A binder for this site on acyl-CoA thioester hydrolase has a mixed chemical problem to solve. The target presents a strand edge with backbone groups free to hydrogen-bond, a neighbouring patch of aromatic and aliphatic side chains, and a scattering of both positive and negative charges.

Target sequence: MAEKPSLGETRVRVRYAETDQMGVVYHANYLIWFEVGRVEFIRQLGLDYKSMEREEGCGIAVVDAKVRYRLPARYDDELIVRTQLEAARGAVIRFGYKIVRAVDNVLLCEGETVHVVVGADMKKRALPQKYAERFAAHLIS

Starting minibinder, 67 residues: SYVERAAREIRRFLRENPHYRLLGLFYDEDEDEVHAILRDEEMGVTPHFIFPANEEGFEEFVRMLRR

Here is the predicted structure of the unmutated complex.
């Protein structure tokens, strides 16, 4: 069988605006890359945030994040953001991330984000069934 | 020690960023690494920096920590 497509892999290139004057990326910027990976993962499942808001009346709010930084990303590095869905139950979703430097596959950082599904009133709601079923089919281990 | 140098840089960072707290700072002798664990109380984020206990590792930590 052909290999499955690389679900949850997204490439980004570090831009000058993301770095300090010496080309090093500020630690908070990695959370933006987590978001890029998460959004692309959801798109790869045939879903997207805009449709969830429009069609289901709900969104996904970040309520916690943990990030472990081992090596800095630098200006003009090409990075691979690897995103995994670790849990999806009720209103709670957890994603895991690894960011590696593409040229040598060195791990730069890893982490996780925890999310809660909320309606327009910002109250907790269960993940809509279409999304819950798609997420359940793609949970890691 | 690199832990003491990291403590000074973190103290400066906390003065500049009062919504952060220091959760832990220690040396892992088995891996020869320094661990710095902070908490961003505004965003609900826990950054955990791990760097080799050498000059290059320390300098990289400082640059990642600072804007």
């Amino acid at each position: 069988m052909a290999e499955k497509p690389s679900l949850g892999e997204t490439r980004v290139r570090v831009r000058y605006a993301e770095t300090d004057q010496m080309g090093v990326v500020y630690h908070a910027n990695y959370l933006i890359w987590f978001e890029v990976g998460r959004v692309e993962f959801i798109r790869q499942l045939g879903l997207d945030y805009k449709s969830m808001e429009r069609e289901e009346g709900c969104g996904i709010a970040v309520v916690d994040a943990k990030v472990r930084y081992r090596l800095p990303a630098r200006y003009d590095d090409e990075l691979i953001v690897r995103t995994q869905l670790e849990a999806a139950r009720g209103a709670v979703i957890r994603f895991g991330y690894k960011i590696v430097r593409a040229v040598d596959n060195v791990l730069l950082c890893e982490g996780e984000t925890v999310h809660v599904v909320v309606g327009a009133d910002m109250k907790k709601r269960a993940l809509p069934q279409k999304y819950a079923e798609r997420f359940a089919a793609h949970l890691i281990s | 020690s690199y832990v003491e140098r990291a403590a000074r840089e973190i103290r400066r960072f906390l003065r500049e960023n009062p919504h952060y707290r220091l959760l832990g700072l220690f040396y892992d002798e088995d891996e020869d690494e320094v661990h710095a664990i902070l908490r961003d109380e505004e965003m609900g984020v826990t950054p955990h920096f791990i760097f080799p206990a050498n000059e290059e590792g320390f300098e990289e930590f400082v640059r990642m920590l600072r804007r």

All structures and outcomes here are computed predictions, untested by experiment. Each round changes the reference, meaning the best design so far, and is compared with it. Residues belong to the binder unless marked as the target's.

## Round 1

Q: What does Phe49→Tyr/Met64→His do to the starting design?

A: Predicted affinity falls sharply. Originally, Phe49 rests against target His27 and Tyr69, and Met64 against target Tyr30, Tyr69 and Pro72. The variant cannot be placed reliably, perhaps because polar groups suit this largely hydrophobic cluster poorly.

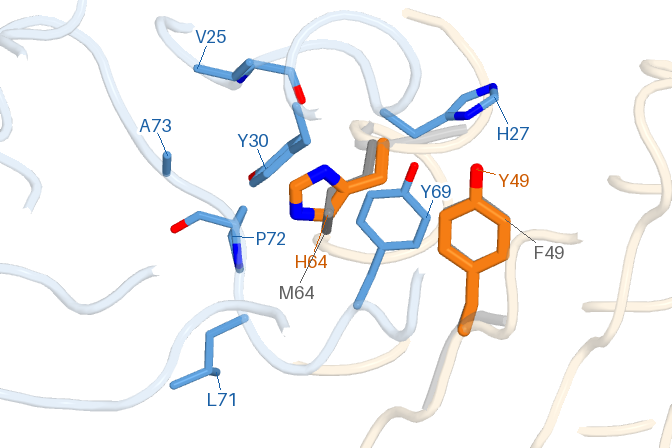
Phe49→Tyr/Met64→His overlaid on the reference pose, with old side chains gray, new ones orange, and target residues, including His27 and Tyr69, blue. The close-ups each come from a single predicted structure, whose polar contacts are dashed; the description keeps to bonds found in a majority of the models.

## Round 2

Q: How does Met64→His/Arg67→Pro fare?

A: It ranks far worse, with no dependable binding arrangement. In the reference, Arg67 ends the chain against target Tyr26. Histidine at 64 is common to both setbacks, which makes it a suspect without isolating it.

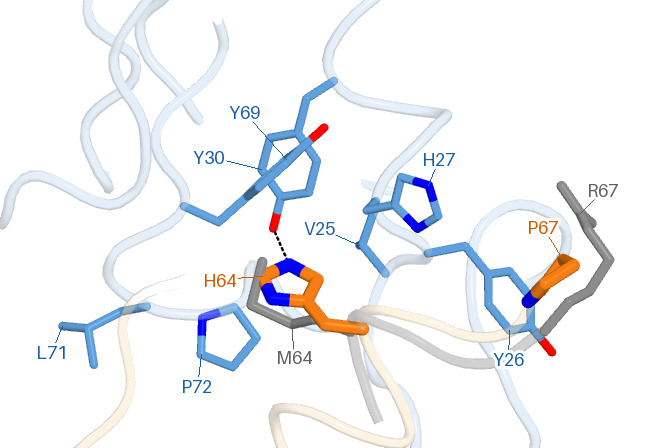
Met64→His/Arg67→Pro near target Tyr26, Tyr30 and Tyr69.

## Round 3

Q: What about Glu60→Ile/Met64→Glu?

A: This is expected to be a much weaker binder, and its position is uncertain. Isoleucine cannot keep Glu60's salt bridge to target Arg74, while glutamate would bring a probably costly charge into Met64's hydrophobic surroundings.

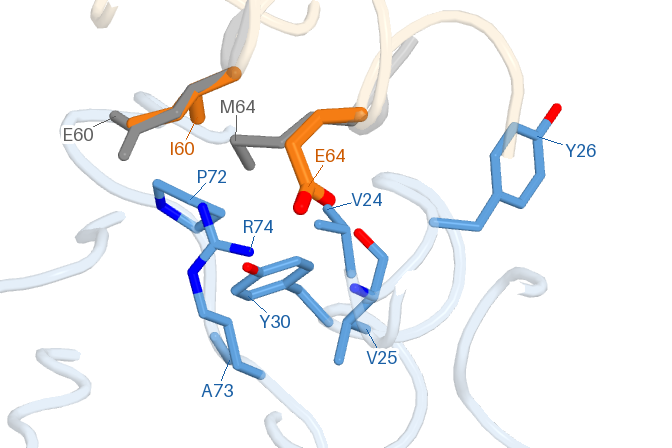
Glu60→Ile/Met64→Glu on the reference pose, near target Tyr30, Pro72 and Arg74.

## Round 4

Q: What follows from His48→Thr/Arg67→Gln?

A: The modelled interaction gets much weaker. His48, in the third strand, pairs its backbone with target Val67 and Tyr69 and lies against target Arg68. Threonine may cover that arginine less well, but no trustworthy complex emerges to show it.

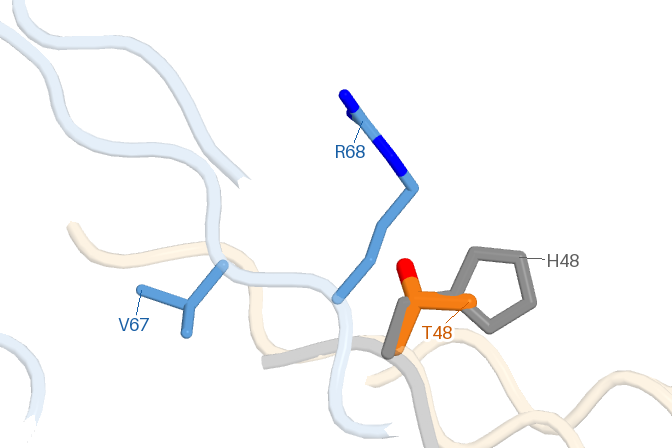
His48→Thr beside target Val67 and Arg68.

## Round 5

Q: Where does Glu33→Tyr/Glu60→Gln rank?

A: About level with the reference, which stays. Position 33 loses a marginal contact with target Arg70. Gln60 still meets target Pro72 but gives up the salt bridge to target Arg74, suggesting that this bridge is dispensable.

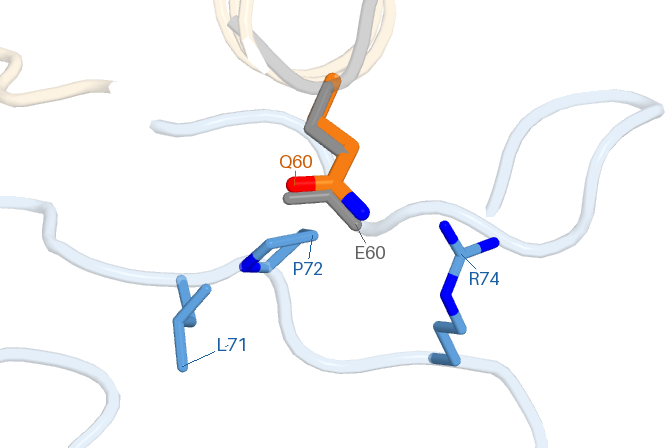
Glu60→Gln beside target Pro72 and Arg74.

## Round 6

Q: What is the effect of Gly44→Ile/Arg63→Lys?

A: The variant is far inferior by the score and has no convincing fit. Gly44 pairs with the backbone of target Ala65, while Arg63 forms a salt bridge with target Asp20. Lysine keeps the charge, so its different shape, or crowding at 44, may be responsible.

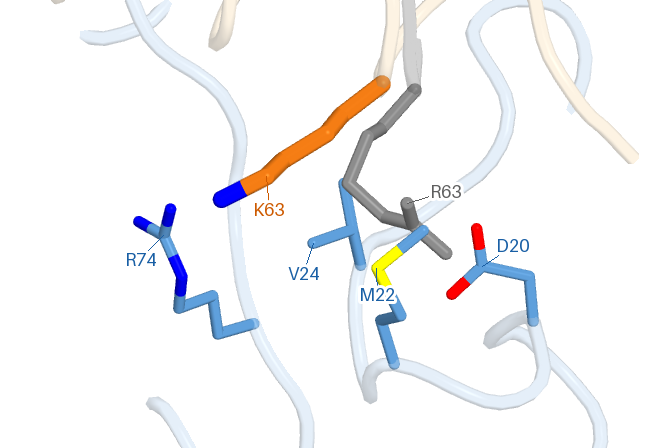
Arg63→Lys near target Asp20, Met22 and Val24.

## Round 7

Q: How does Leu65→Val/Arg67→Asn compare?

A: It ranks worse. Val65, like leucine, only grazes target Tyr26 and His27, and Asn67 keeps arginine's contact with that tyrosine. The contacts do not explain the loss.

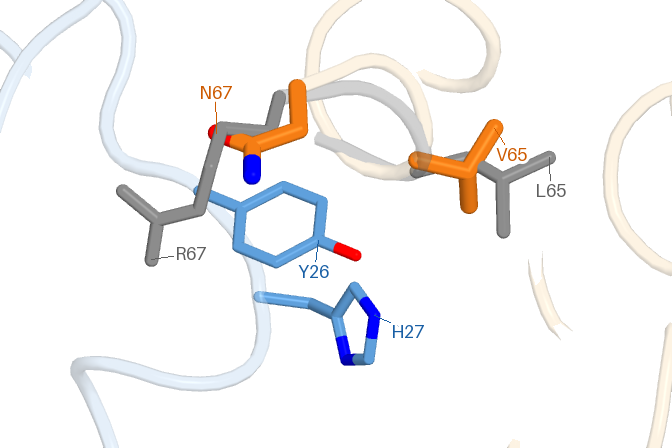
Leu65→Val/Arg67→Asn beside target Tyr26 and His27.

## Round 8

Q: What happens with Arg39→Tyr/His48→Lys?

A: Predicted affinity falls steeply, leaving the binding geometry unresolved. Tyrosine cannot reproduce Arg39's salt bridge to target Asp64, and Lys48 would put a positive charge beside target Arg68. Either could hurt.

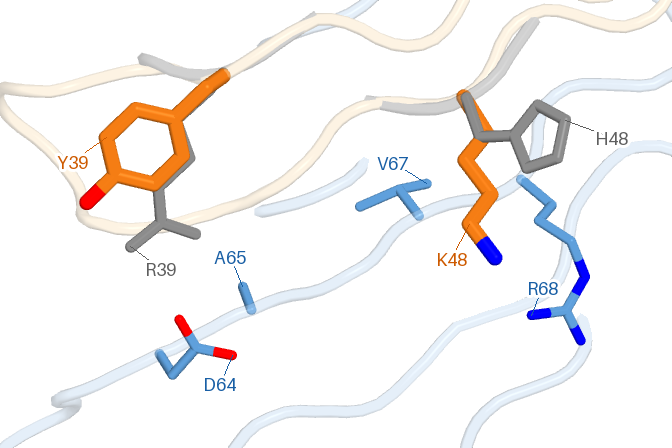
Arg39→Tyr/His48→Lys on the reference pose, near target Asp64 and Arg68.

## Round 9

Q: And Glu33→Phe/Phe49→Thr?

A: It ranks much worse and cannot be positioned with confidence. An aromatic at 33 is tolerated in round 5, so the likelier cause is losing the Phe49 ring against target His27 and Tyr69.

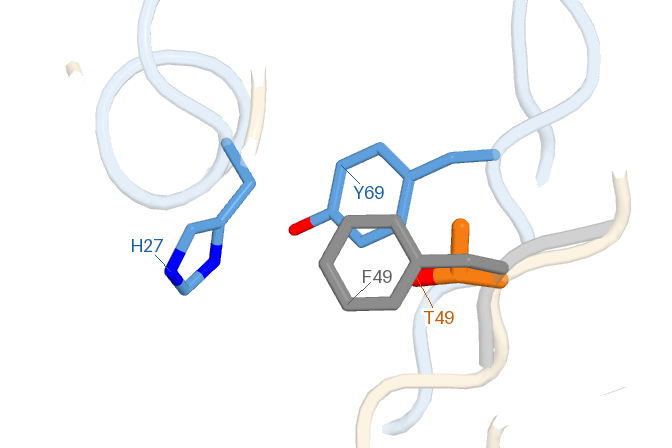
Phe49→Thr on the reference pose, beside target His27 and Tyr69.

## Round 10

Q: What does Glu60→Asp/Arg66→Phe do?

A: Predicted affinity rises sharply, and both changes enter the reference. The shorter Asp60 keeps the contact with target Pro72 and the salt bridge to target Arg74. Phe66, like arginine, only brushes target Tyr26. These similar contacts reveal neither the reason for the gain nor which change supplies it.

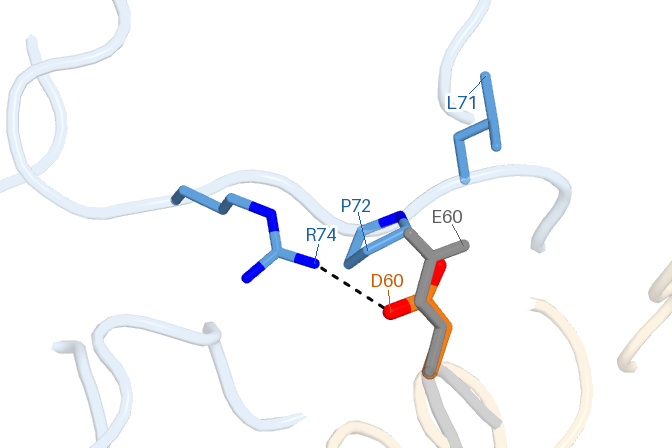
Glu60→Asp beside target Pro72 and Arg74.

## Round 11

Q: How does Arg39→His/Ile50→Thr fare?

A: The modelled interaction gets much weaker. His39 has no lasting target contact to replace the salt bridge with target Asp64, whereas Thr50 preserves backbone pairing with target Tyr69. The lost bridge is a plausible cause, though greater polarity at 50 may contribute.

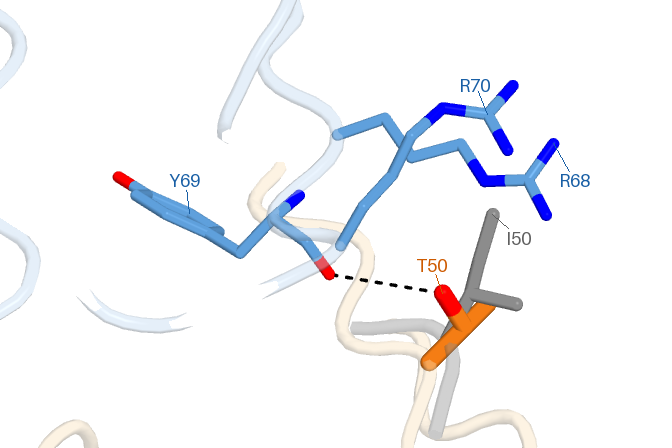
Ile50→Thr beside target Arg68, Tyr69 and Arg70.

## Round 12

Q: What comes of His48→Tyr/Arg67→Lys?

A: By the score, it is far inferior. Tyr48 retains the strand pairing and the contact with target Arg68, Lys67 stays against target Tyr26, and Phe13 now settles against target His27. Nothing in these contacts accounts for the drop.

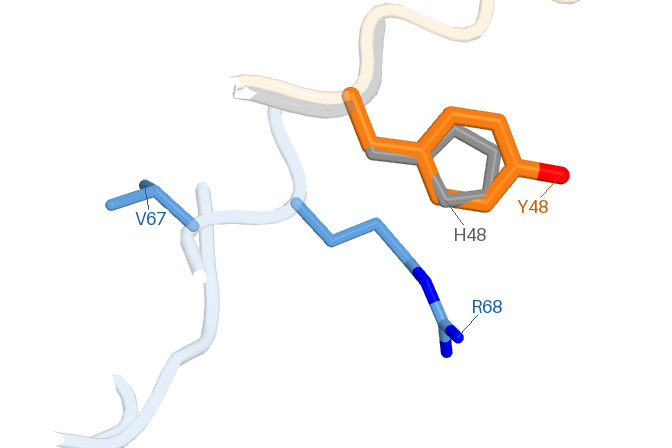
His48→Tyr beside target Val67 and Arg68.

## Round 13

Q: Where does Arg63→His/Arg67→Pro rank?

A: It ranks better and becomes the reference. His63 trades the salt bridge with target Asp20 for a hydrogen bond and close packing, still touching target Met22 and Val24. A snug fit may matter more here than charge. Pro67 keeps the contact with target Tyr26, and its acceptance points further to His64 as the problem in round 2.

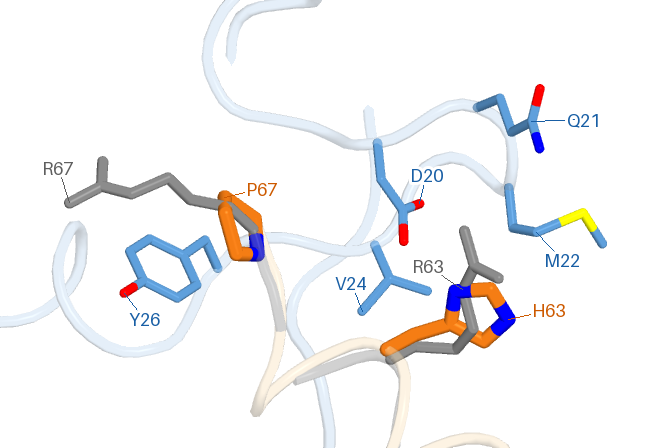
Arg63→His/Arg67→Pro near target Asp20, Met22, Val24 and Tyr26.

## Round 14

Q: What about Ile50→Gly/Pro67→Val?

A: A much weaker binder is expected, and no reliable complex is found. Ile50 pairs with the backbone of target Tyr69, and flexible glycine may loosen that strand. Replacing proline beside target Tyr26 could also matter.

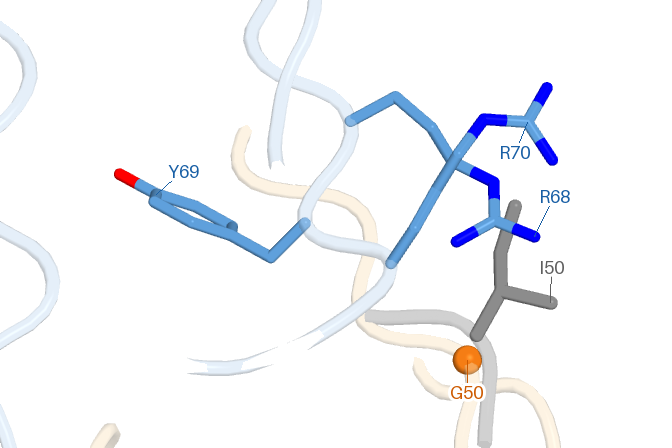
Ile50→Gly beside target Arg68, Tyr69 and Arg70.

## Round 15

Q: What is the effect of Thr46→Ile/Phe66→Val?

A: Predicted affinity falls a long way. Ile46 keeps the backbone bonds to target Ala65 and Val67, and position 66 remains peripheral. Elsewhere, Tyr20 and the backbones of Met64 and Leu65 gain hydrogen bonds to target His27, but Arg39 loses its bridge to target Asp64. That loss, or the removal of Phe66, may outweigh the gains.

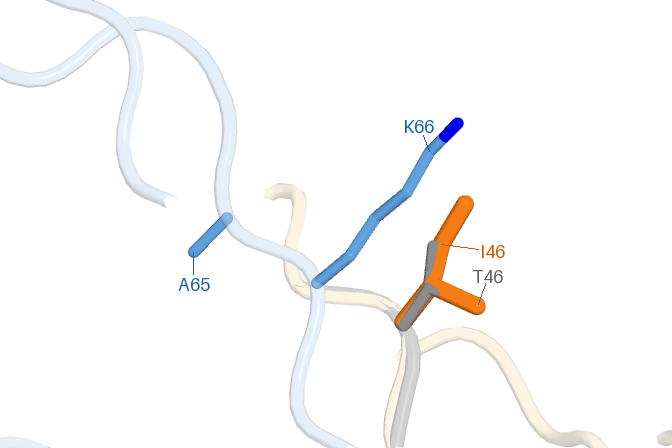
Thr46→Ile beside target Ala65 and Lys66.

## Round 16

Q: How does Phe13→Tyr/Pro47→Phe compare?

A: The modelled interaction gets stronger, and both changes are carried forward. Where Pro47 meets only target Tyr69, Phe47 also reaches target His27, Ala28, Leu31 and Val67, apparently filling the hydrophobic patch. Position 13, previously a glancing contact, now hydrogen-bonds to target Tyr26 and leans on target His27. Either change could supply the gain.

Nearby, Tyr20 and Met64 add hydrogen bonds to target His27, Ile50 meets target Arg68, and Thr46 leaves target Lys66.

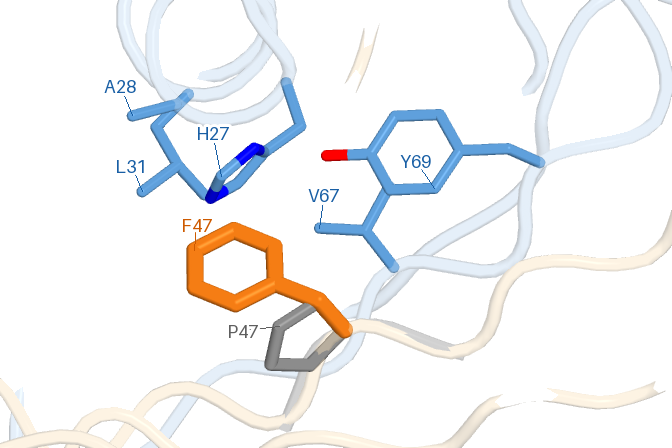
Pro47→Phe among target His27, Ala28, Leu31, Val67 and Tyr69.

## Round 17

Q: What happens with Tyr13→Phe/Pro67→Phe?

A: The design ranks far worse. Phe13 still touches target His27 but lacks the hydroxyl that bonds to target Tyr26, while Phe67 takes over proline's contact with that tyrosine. The missing bond, a less constrained chain end, or both could explain the loss.

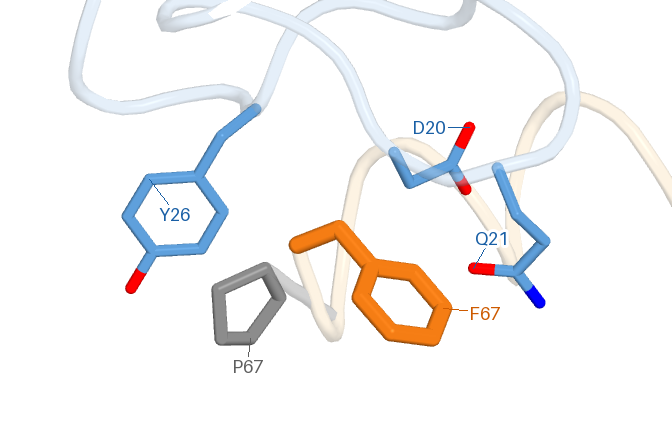
Pro67→Phe near target Asp20, Gln21 and Tyr26.

## The resulting design

The best design overall comes from round 16: SYVERAAREIRRYLRENPHYRLLGLFYDEDEDEVHAILRDEEMGVTFHFIFPANEEGFEDFVHMLFP

It carries Phe13→Tyr/Pro47→Phe/Glu60→Asp/Arg63→His/Arg66→Phe/Arg67→Pro, ranks far better than the start, and has a confidently predicted interface.

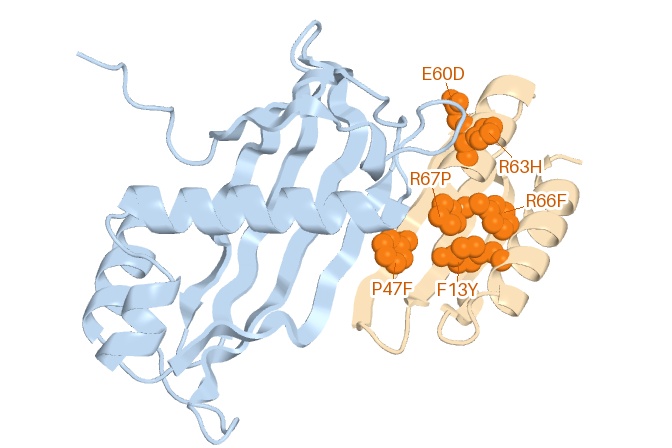
The final complex, with the target pale blue, the binder pale orange, and side chains that differ from the start as orange spheres.

## What this target wants

The predictions favor a strand whose backbone at 44, 46, 48 and 50 pairs with target Ala65, Val67 and Tyr69. Gly44, Thr46, His48 and Ile50 remain the preferred residues, and preserving the pairing alone does not preserve the rank. Beside it, they favor hydrophobic Phe47, Phe49 and Met64 around target His27 and Tyr69, with Tyr13 and Tyr20 adding hydrogen bonds to target Tyr26 and His27.

Around this core, the favored arrangement has positive Arg39 facing target Asp64, short acidic Asp60 near target Arg74, hydrogen-bonding His63 against target Asp20, and Phe66 and Pro67 closing the chain.

The predictions argue against polar replacements at 49 or 64, glycine or threonine at 50, and losing the Arg39 salt bridge. Because every round makes two changes, each single-position preference remains an inference.